# Designing an antibody Fv against a bacterial DUF302 protein

An aspartate in a loop, just beyond a short lysine-bearing helix, is the landmark of this site on a bacterial DUF302 domain-containing protein. All structures and binding effects here are computed, and none has been measured.

Target: MSYYFSKTLHISFDRAIAKVTESLQQSGFGILTEIDVQATMMKKLKIDMQSYKILGACNPAFAYQALQIEDKIGTMLPCNVVVQQTENGVEIAAIDPVASMQAVENPTLKEISEQVRVKLEEAIDRLED

Starting Fv: VH: QVQLLESGGKLVKPGGSLRLSCAASGFTFSTSIMIWIRQAPGKGLEWISYINDDSSDIIYADSLMGRFTISRDNAKNSLYLQMNSLRTEDTAVYYCARRGQANLEKGEKGGGLEHWGQGTLVTVSS VL: DIVMTQSPLSLPVTPGEPASISCRSSQSLQNEFNVNLLEWYLQKPGQSPQLLIYLNTDRASGVPDRFSGSGSGTDFTLKISRVEAEDAGVYYCMQVFQDPSTFGGGTKVEIK

Computed backbone of the complex, before any changes:
Amino acid sequence: MSYYFSKTLHISFDRAIAKVTESLQQSGFGILTEIDVQATMMKKLKIDMQSYKILGACNPAFAYQALQIEDKIGTMLPCNVVVQQTENGVEIAAIDPVASMQAVENPTLKEISEQVRVKLEEAIDRLED
Amino acid sequence: QVQLLESGGKLVKPGGSLRLSCAASGFTFSTSIMIWIRQAPGKGLEWISYINDDSSDIIYADSLMGRFTISRDNAKNSLYLQMNSLRTEDTAVYYCARRGQANLEKGEKGGGLEHWGQGTLVTVSS
Amino acid sequence: DIVMTQSPLSLPVTPGEPASISCRSSQSLQNEFNVNLLEWYLQKPGQSPQLLIYLNTDRASGVPDRFSGSGSGTDFTLKISRVEAEDAGVYYCMQVFQDPSTFGGGTKVEIK
């Protein structure tokens, strides 16, 4: 069972960031956080790697509903989307929130996580070169 | 396979200028961090200069006193070192080196100066 | 700049015996995550340098496990558990904690 949805695009890394940002917005997600993993590894460890970013995507309405149901769910938020340069193109991978929240024993939250999963999968499926 | 080949080393008089080149192949040059290192005859290694992928971050050893300029041409897969106002103490073998780059798909670990050229000899003498 | 001091300058070693090389820095190479930003290189006679160790303790690809790095802060050691003939050459430490990077003066390992 996979914990993410992904698609590979054959465009530049920066264009892939722009495309996934736009597709996420069409699904109601804004980017709240950004981690440049490549820059961080070079700064902290002097280890170089190919481009790799983690984007924290948030749909505020779903996030607020989830927090009302499970106040510690913020440990699982925002939804991470990885953009990674590979030899075969730029891979974009979004977390499956149903898989990530399996340890949370709160049945009311399951319905919200399933709705978020649908929206994230749609955002990934919409990506095209 | 990764290959780095320095060229341009020759005999030059004090006060002269010289440009070294490093031709790169077998890796994506345009995303790589590149370094120049030199070694005077019978002496140790001396770190000279660093350049990142898009030339936005460039560092020089203090001992160079602004006489050397590192540059790159990513379209030609080439690294350069322009050396001006040469002095006899600049006599050395000059190496280009590439900092290793991790590849998460292949499990390749980055770190350190994993690839070195064979060096090119610069002699500064009257 | 960070000054790197190696000792000894020359180390004659009998094959099969251990060797130990010291590298000291003028300031700590340990960052806020307790990571020591030090590398070790070997230059065999007539060759370009080659990476042995990065992050103080991590062996580069293809480096035999008889090589190990240790230490922290300002004191670092490269050990060769059983010296072999092909280990002859000059060993250099290099700090990558602060720009510009700087090499130690080198330790020449000679096989007796």

Numbering is sequential along each chain. Binder residues are marked VH or VL, and unmarked residues are the target's. Initially, VH CDR-H3 lies along the D48–Q50 loop and reaches T86 and E87, while VL meets K44–I47. Each variant is built on and compared with the incumbent, the best design so far.

## VH Y50R and VH L104M

Do these mutations make the Fv less effective at binding? Yes, it is predicted to be less effective.

In CDR-H2, VH Y50 grazes M42, whereas arginine finds no steady partner. In CDR-H3, VH L104 packs against Y52, and methionine meets M49 instead. VH I33 and VH R99 both lose M42, so reduced packing may explain the decline. The starting design stays.

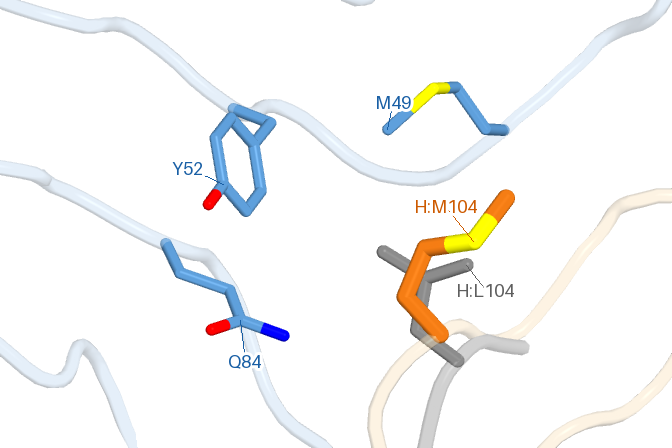
VH L104M beside target M49, Y52 and Q84, with the old side chain gray, the new one orange and target residues blue. Only one of the repeated predictions is pictured each time, with dashes for its possible hydrogen bonds; some don't hold up in repeat predictions, and the text doesn't count them.

## VH D53R and VL F33D

How does this variant compare with the incumbent in affinity? It is predicted to outperform it.

VH D53, in CDR-H2, has no steady contact, but the longer, positive arginine forms a salt bridge with D48 and a hydrogen bond to S51. In CDR-L1, aspartate keeps the phenylalanine's packing against K44 and adds a salt bridge. Complementary charges plausibly outweigh VH R99's lost contact with M42, although neither mutation is isolated. Both are carried forward.

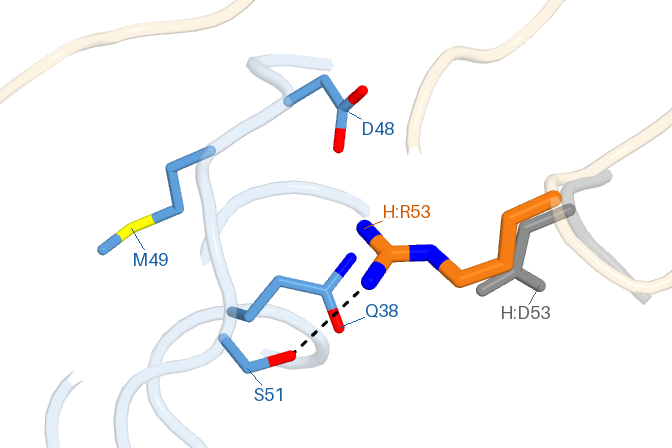
VH D53R beside target Q38, D48, M49 and S51.

## VH G110N and VL Y54L

Does this variant lose affinity? Yes, the prediction is a loss.

VH G110, in CDR-H3, skims I47 and D48, and asparagine skims only I47. Framework residue VL Y54 also brushes I47, a contact that leucine lacks. Such faint contacts explain little, though the loop may need glycine's flexibility.

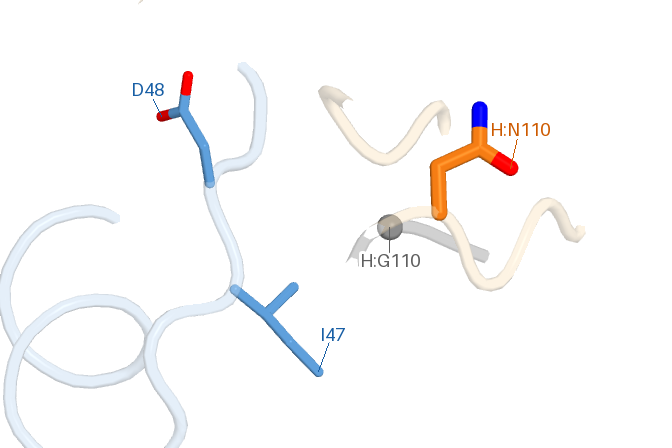
VH G110N beside target I47 and D48.

## VH T31S and VH G107K

Do these mutations reduce affinity? No, computed affinity increases.

At VH 31, in CDR-H1, serine just brushes D48, as threonine does. At VH 107, in CDR-H3, neither glycine nor lysine touches the target steadily. The contacts leave the gain unexplained. This variant becomes the incumbent.

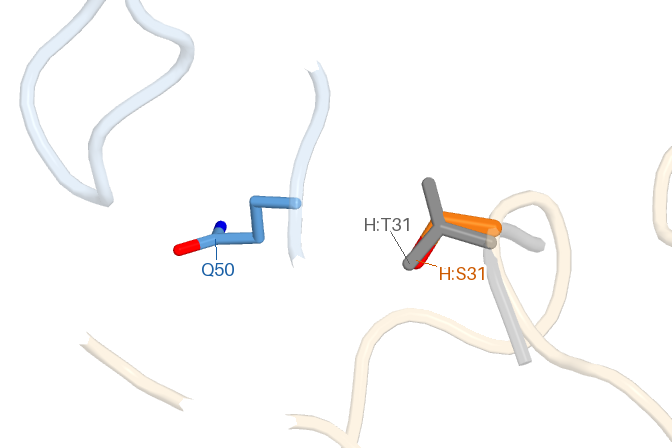
VH T31S beside target Q50.

## VL L37D and VL D99N

Should I worry that this pair harms binding? Yes, binding is predicted to worsen.

In CDR-L1, VL L37 rests against L45. Aspartate trades that for packing and a salt bridge with K46, whose backbone also gains a hydrogen bond from VL V96. In CDR-L3, VL D99 grazes K46, while neutral asparagine has no steady contact. The new charge pair may not repay the lost hydrophobic packing.

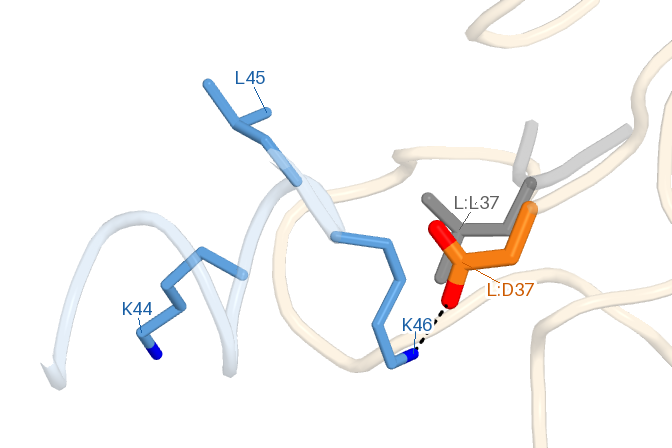
VL L37D beside target K44, L45 and K46.

## VL D33I and VL L55Y

How does binding shift with these mutations, if at all? In the model, it shifts downward.

Isoleucine at VL 33 gives up the K44 salt bridge and leans on L45. In CDR-L2, VL L55 spans L45 and I47, but tyrosine keeps only I47. The pose moves: VH R53 leaves D48 for D14, and VL N31 switches from the backbone of K44 to that of L45. Losing the original charge pairs is a likely cost.

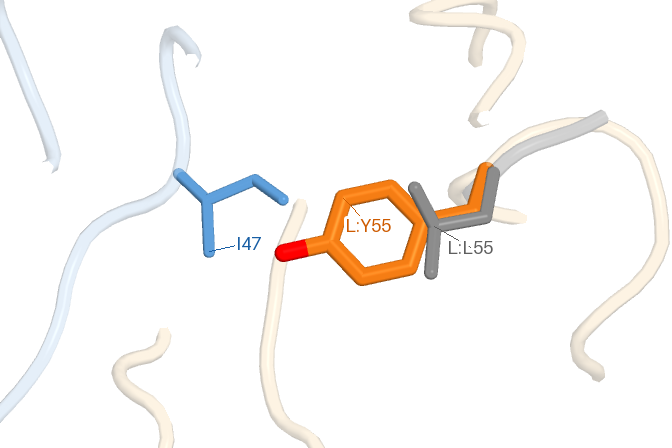
VL L55Y beside target I47, with the old binder laid onto the new pose.

## VH I33N and VH N52D

Does this pair leave the Fv a less effective binder? Yes, according to the prediction.

VH I33, in CDR-H1, packs against M42 and D48, which polar asparagine only skims. VH 52, in CDR-H2, has no steady partner before or after. VH Q101 also loses its hydrogen bond to D48, suggesting that a looser fit around this aspartate is responsible.

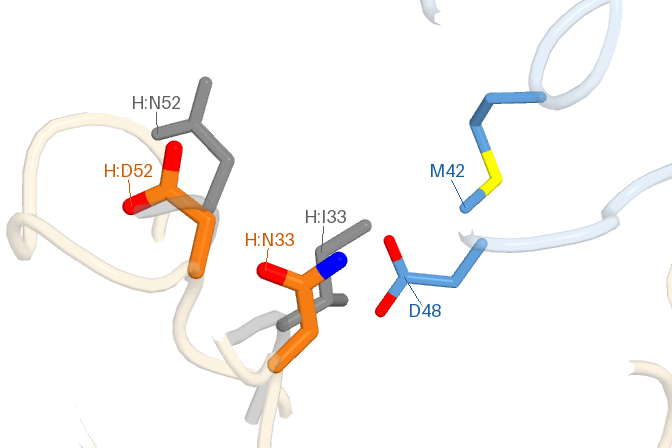
VH I33N and VH N52D beside target M42 and D48.

## VH E105K and VL L37Y

Where does this variant stand against the incumbent? Its predicted affinity falls far short.

In CDR-H3, lysine keeps VH E105's packing on T86 but exchanges a hydrogen bond to the E87 backbone for a salt bridge with E91. Tyrosine at VL 37 retains L45, bonds to its backbone and adds K46. However, VH R53 abandons D48 for F13 and D14, and hydrogen bonds to the K44 and K46 backbones disappear. The new contacts seem to come at the price of displacing the Fv.

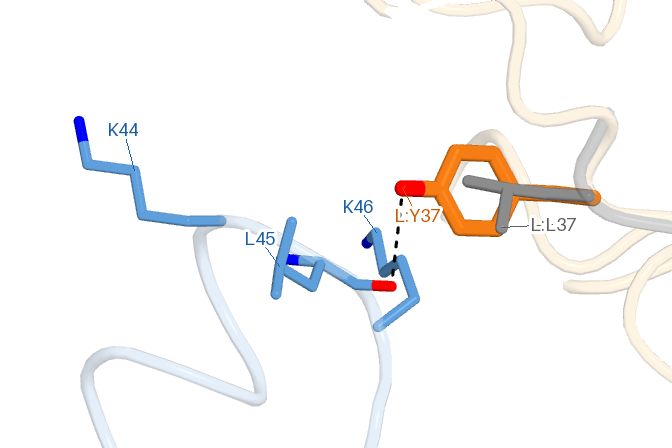
VL L37Y beside target K44, L45 and K46, with the old binder laid onto the new pose.

## VH R99L and VH L104P

Is affinity lost with these CDR-H3 mutations? No, the model indicates a gain.

VH R99 hydrogen-bonds to the K46 backbone, whereas leucine packs against D48. Proline at VH 104 keeps M49 but releases Y52. VH N103 loses its bond to E87, yet the loop engages Q50 more closely: VH Q101 hydrogen-bonds to it, VH A102 pairs with its backbone and VH N103 packs against it. Proline's rigidity may favor this arrangement, though the mutations arrive together. Both join the incumbent.

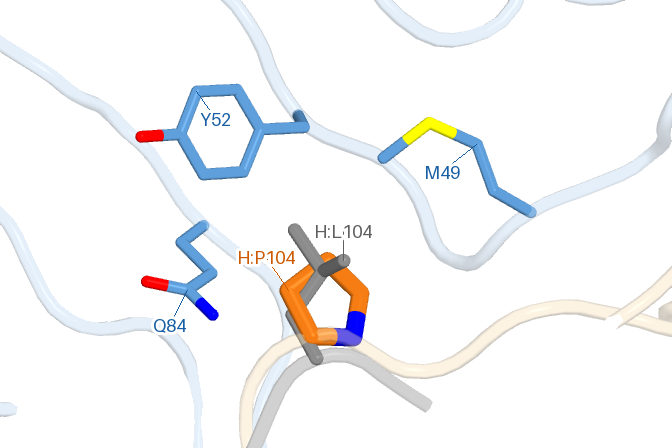
VH L104P beside target M49, Y52 and Q84.

## VH N103Y and VL L37D

Does this combination lower affinity? Yes, predicted affinity drops sharply.

In the incumbent, VH N103 lies against Q50, and VL L37 against L45 and K46. The variant cannot be placed reliably, so its contacts are unknown. Tyrosine may crowd the loop, and aspartate again removes a hydrophobic side chain beside L45.

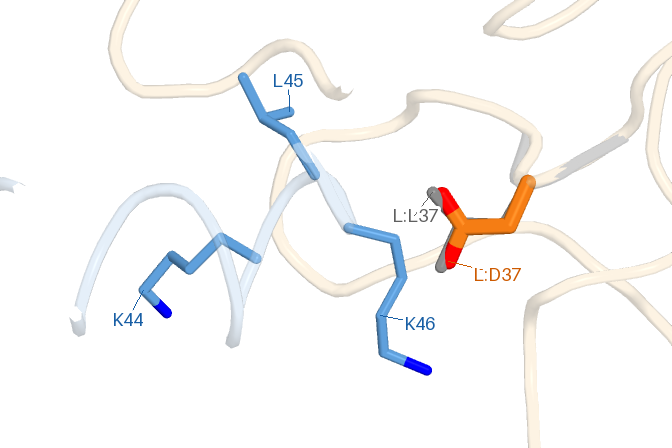
VL L37D beside target K44, L45 and K46, with the variant laid onto the earlier design's pose.

## VH G100H and VL N31W

Could these mutations wreck binding? Yes, it is expected to be much worse.

VH G100, in CDR-H3, brushes D48, and VL N31, in CDR-L1, hydrogen-bonds to the K44 backbone. No trustworthy pose emerges with the replacements. Both put rings where small residues approach the target, so crowding is a reasonable guess.

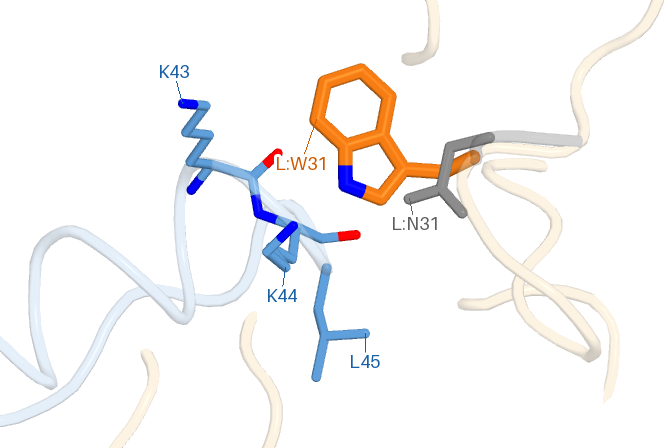
VL N31W beside target K43, K44 and L45, with the variant laid onto the earlier design's pose.

## VH R53S and VL L55F

Which way does binding move with this pair? The computed shift is steeply downward.

Short, neutral serine loses VH R53's salt bridge with D48, while phenylalanine at VL 55 still contacts L45 and I47. VH Q101 loses its hydrogen bonds to Q50 and the M49 backbone. VL D33 stops packing on K44, although VL E32 gains a salt bridge there. A weakened hold on the D48–Q50 loop is the likeliest explanation.

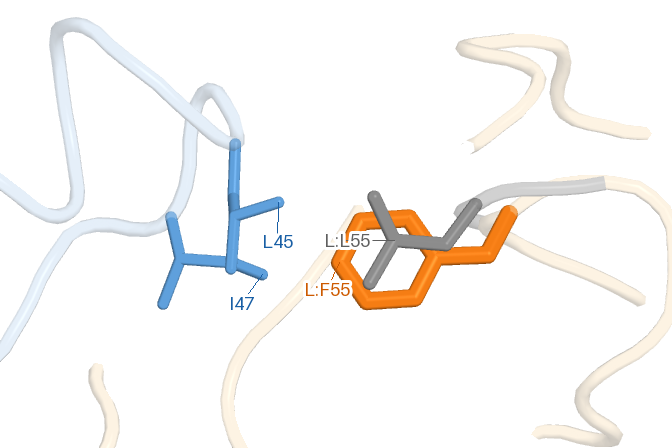
VL L55F beside target L45 and I47.

## VH P104L and VH K107G

Do these reversions make binding less effective? Yes, the modelled binding is weaker.

Leucine at VH 104 regains Y52, and VH N103 bonds to E87 again, but VH Q101's hydrogen bond to Q50 and VH N103's packing there are lost. VH 107 stays out of steady contact. With VH L99 still present, this suggests that proline supports the fit around Q50, though the lysine could also contribute.

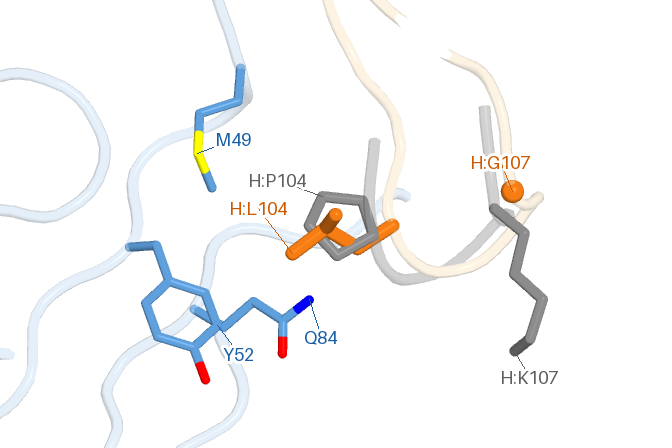
VH P104L and VH K107G, with target M49, Y52 and Q84.

## VH G110D and VL Y54G

How does this variant's affinity compare with the incumbent's? It is predicted to fall short.

Aspartate at VH 110 only grazes I47, as glycine does. VL Y54 packs against I47 in this incumbent, and removing its ring ends that contact. VH Q101's bond to Q50 and VL L37's packing on K46 also go, consistent with a generally looser interface.

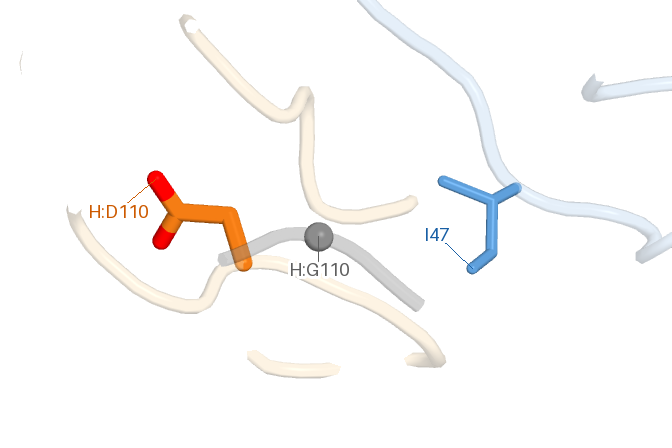
VH G110D beside target I47.

## VL Y54F and VL L55Y

Does the Fv lose affinity with these mutations? Yes, the predicted loss is large.

Phenylalanine at VL 54 fails to keep I47. Tyrosine at VL 55 retains L45 and I47 and adds a hydrogen bond to the L45 backbone. VL E32 pairs with K44, and VH E105 moves away from the like charge of E87. Yet VH Q101 loses its bonds to Q50 and the M49 backbone, which may outweigh those gains.

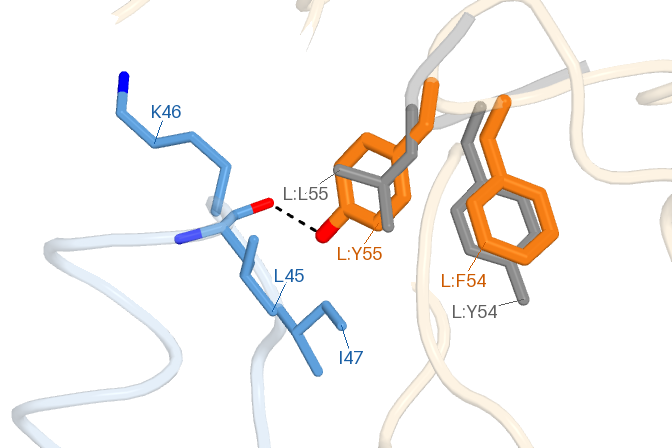
VL L55Y and VL Y54F beside target L45, K46 and I47.

## VH Q101R and VL L55F

Does this pair reduce affinity? Yes, computed affinity decreases.

Arginine preserves VH Q101's contacts along D48–Q50, turning the D48 hydrogen bond into a salt bridge. Phenylalanine at VL 55 keeps L45 and I47, but VL D33, VL L37 and VL Y54 lose their packing on K44, K46 and I47, respectively. The larger ring may unsettle its neighbors, though the arginine cannot be excluded as a cause.

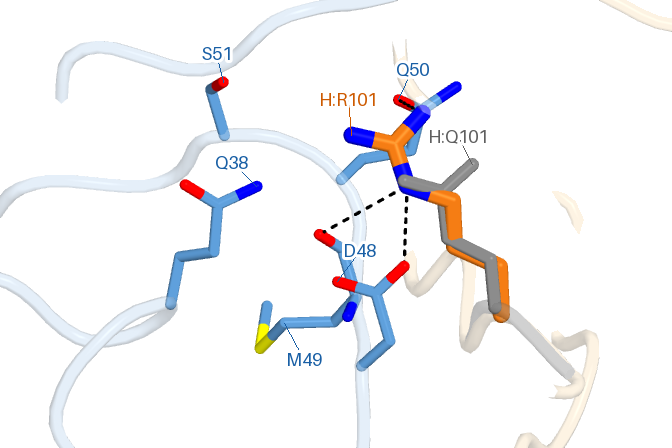
VH Q101R beside target Q38, D48, M49, Q50 and S51.

## The resulting design

The best design carries VH T31S, D53R, R99L, L104P and G107K, plus VL F33D. Its interface is modelled with confidence, and it is predicted to bind far better than the starting Fv.

Final Fv: VH: QVQLLESGGKLVKPGGSLRLSCAASGFTFSSSIMIWIRQAPGKGLEWISYINRDSSDIIYADSLMGRFTISRDNAKNSLYLQMNSLRTEDTAVYYCARLGQANPEKKEKGGGLEHWGQGTLVTVSS VL: DIVMTQSPLSLPVTPGEPASISCRSSQSLQNEDNVNLLEWYLQKPGQSPQLLIYLNTDRASGVPDRFSGSGSGTDFTLKISRVEAEDAGVYYCMQVFQDPSTFGGGTKVEIK

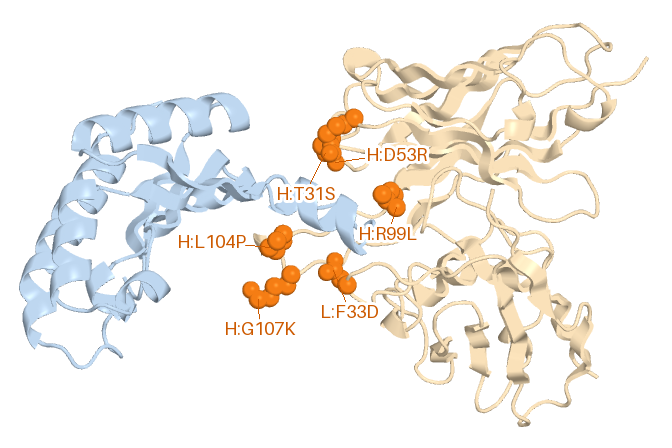
The final complex, with the target pale blue, the binder pale orange and side chains that differ from the start as orange spheres.

## What this target wants

The predictions favor a binder that follows the target from K44 to Q50. Since every variant changes a pair of residues, the preferences at single positions are inferences.

Around D48, they favor a long, positive side chain at VH 53, with aliphatic packing from VH I33 and VH L99. VH Q101 and the VH A102 backbone supply hydrogen bonds along D48–Q50, supported by compact VH N103 and rigid VH P104. Farther along, VH E105 rests on T86 and VH K106 pairs with E87.

At K44, they favor an acid at VL 33 and a small hydrogen-bond donor at VL 31. L45, I47 and the hydrocarbon stem of K46 suit the aliphatic VL V35, L37, L55 and V96, with tyrosine retained at VL 54.

The predictions discourage aromatic residues at VL 55, aspartate or tyrosine at VL 37, and bulky rings at VH 100, VH 103 or VL 31. An added salt bridge or hydrogen bond appears to be a poor trade when it costs hydrophobic packing or disturbs the hold on D48–Q50.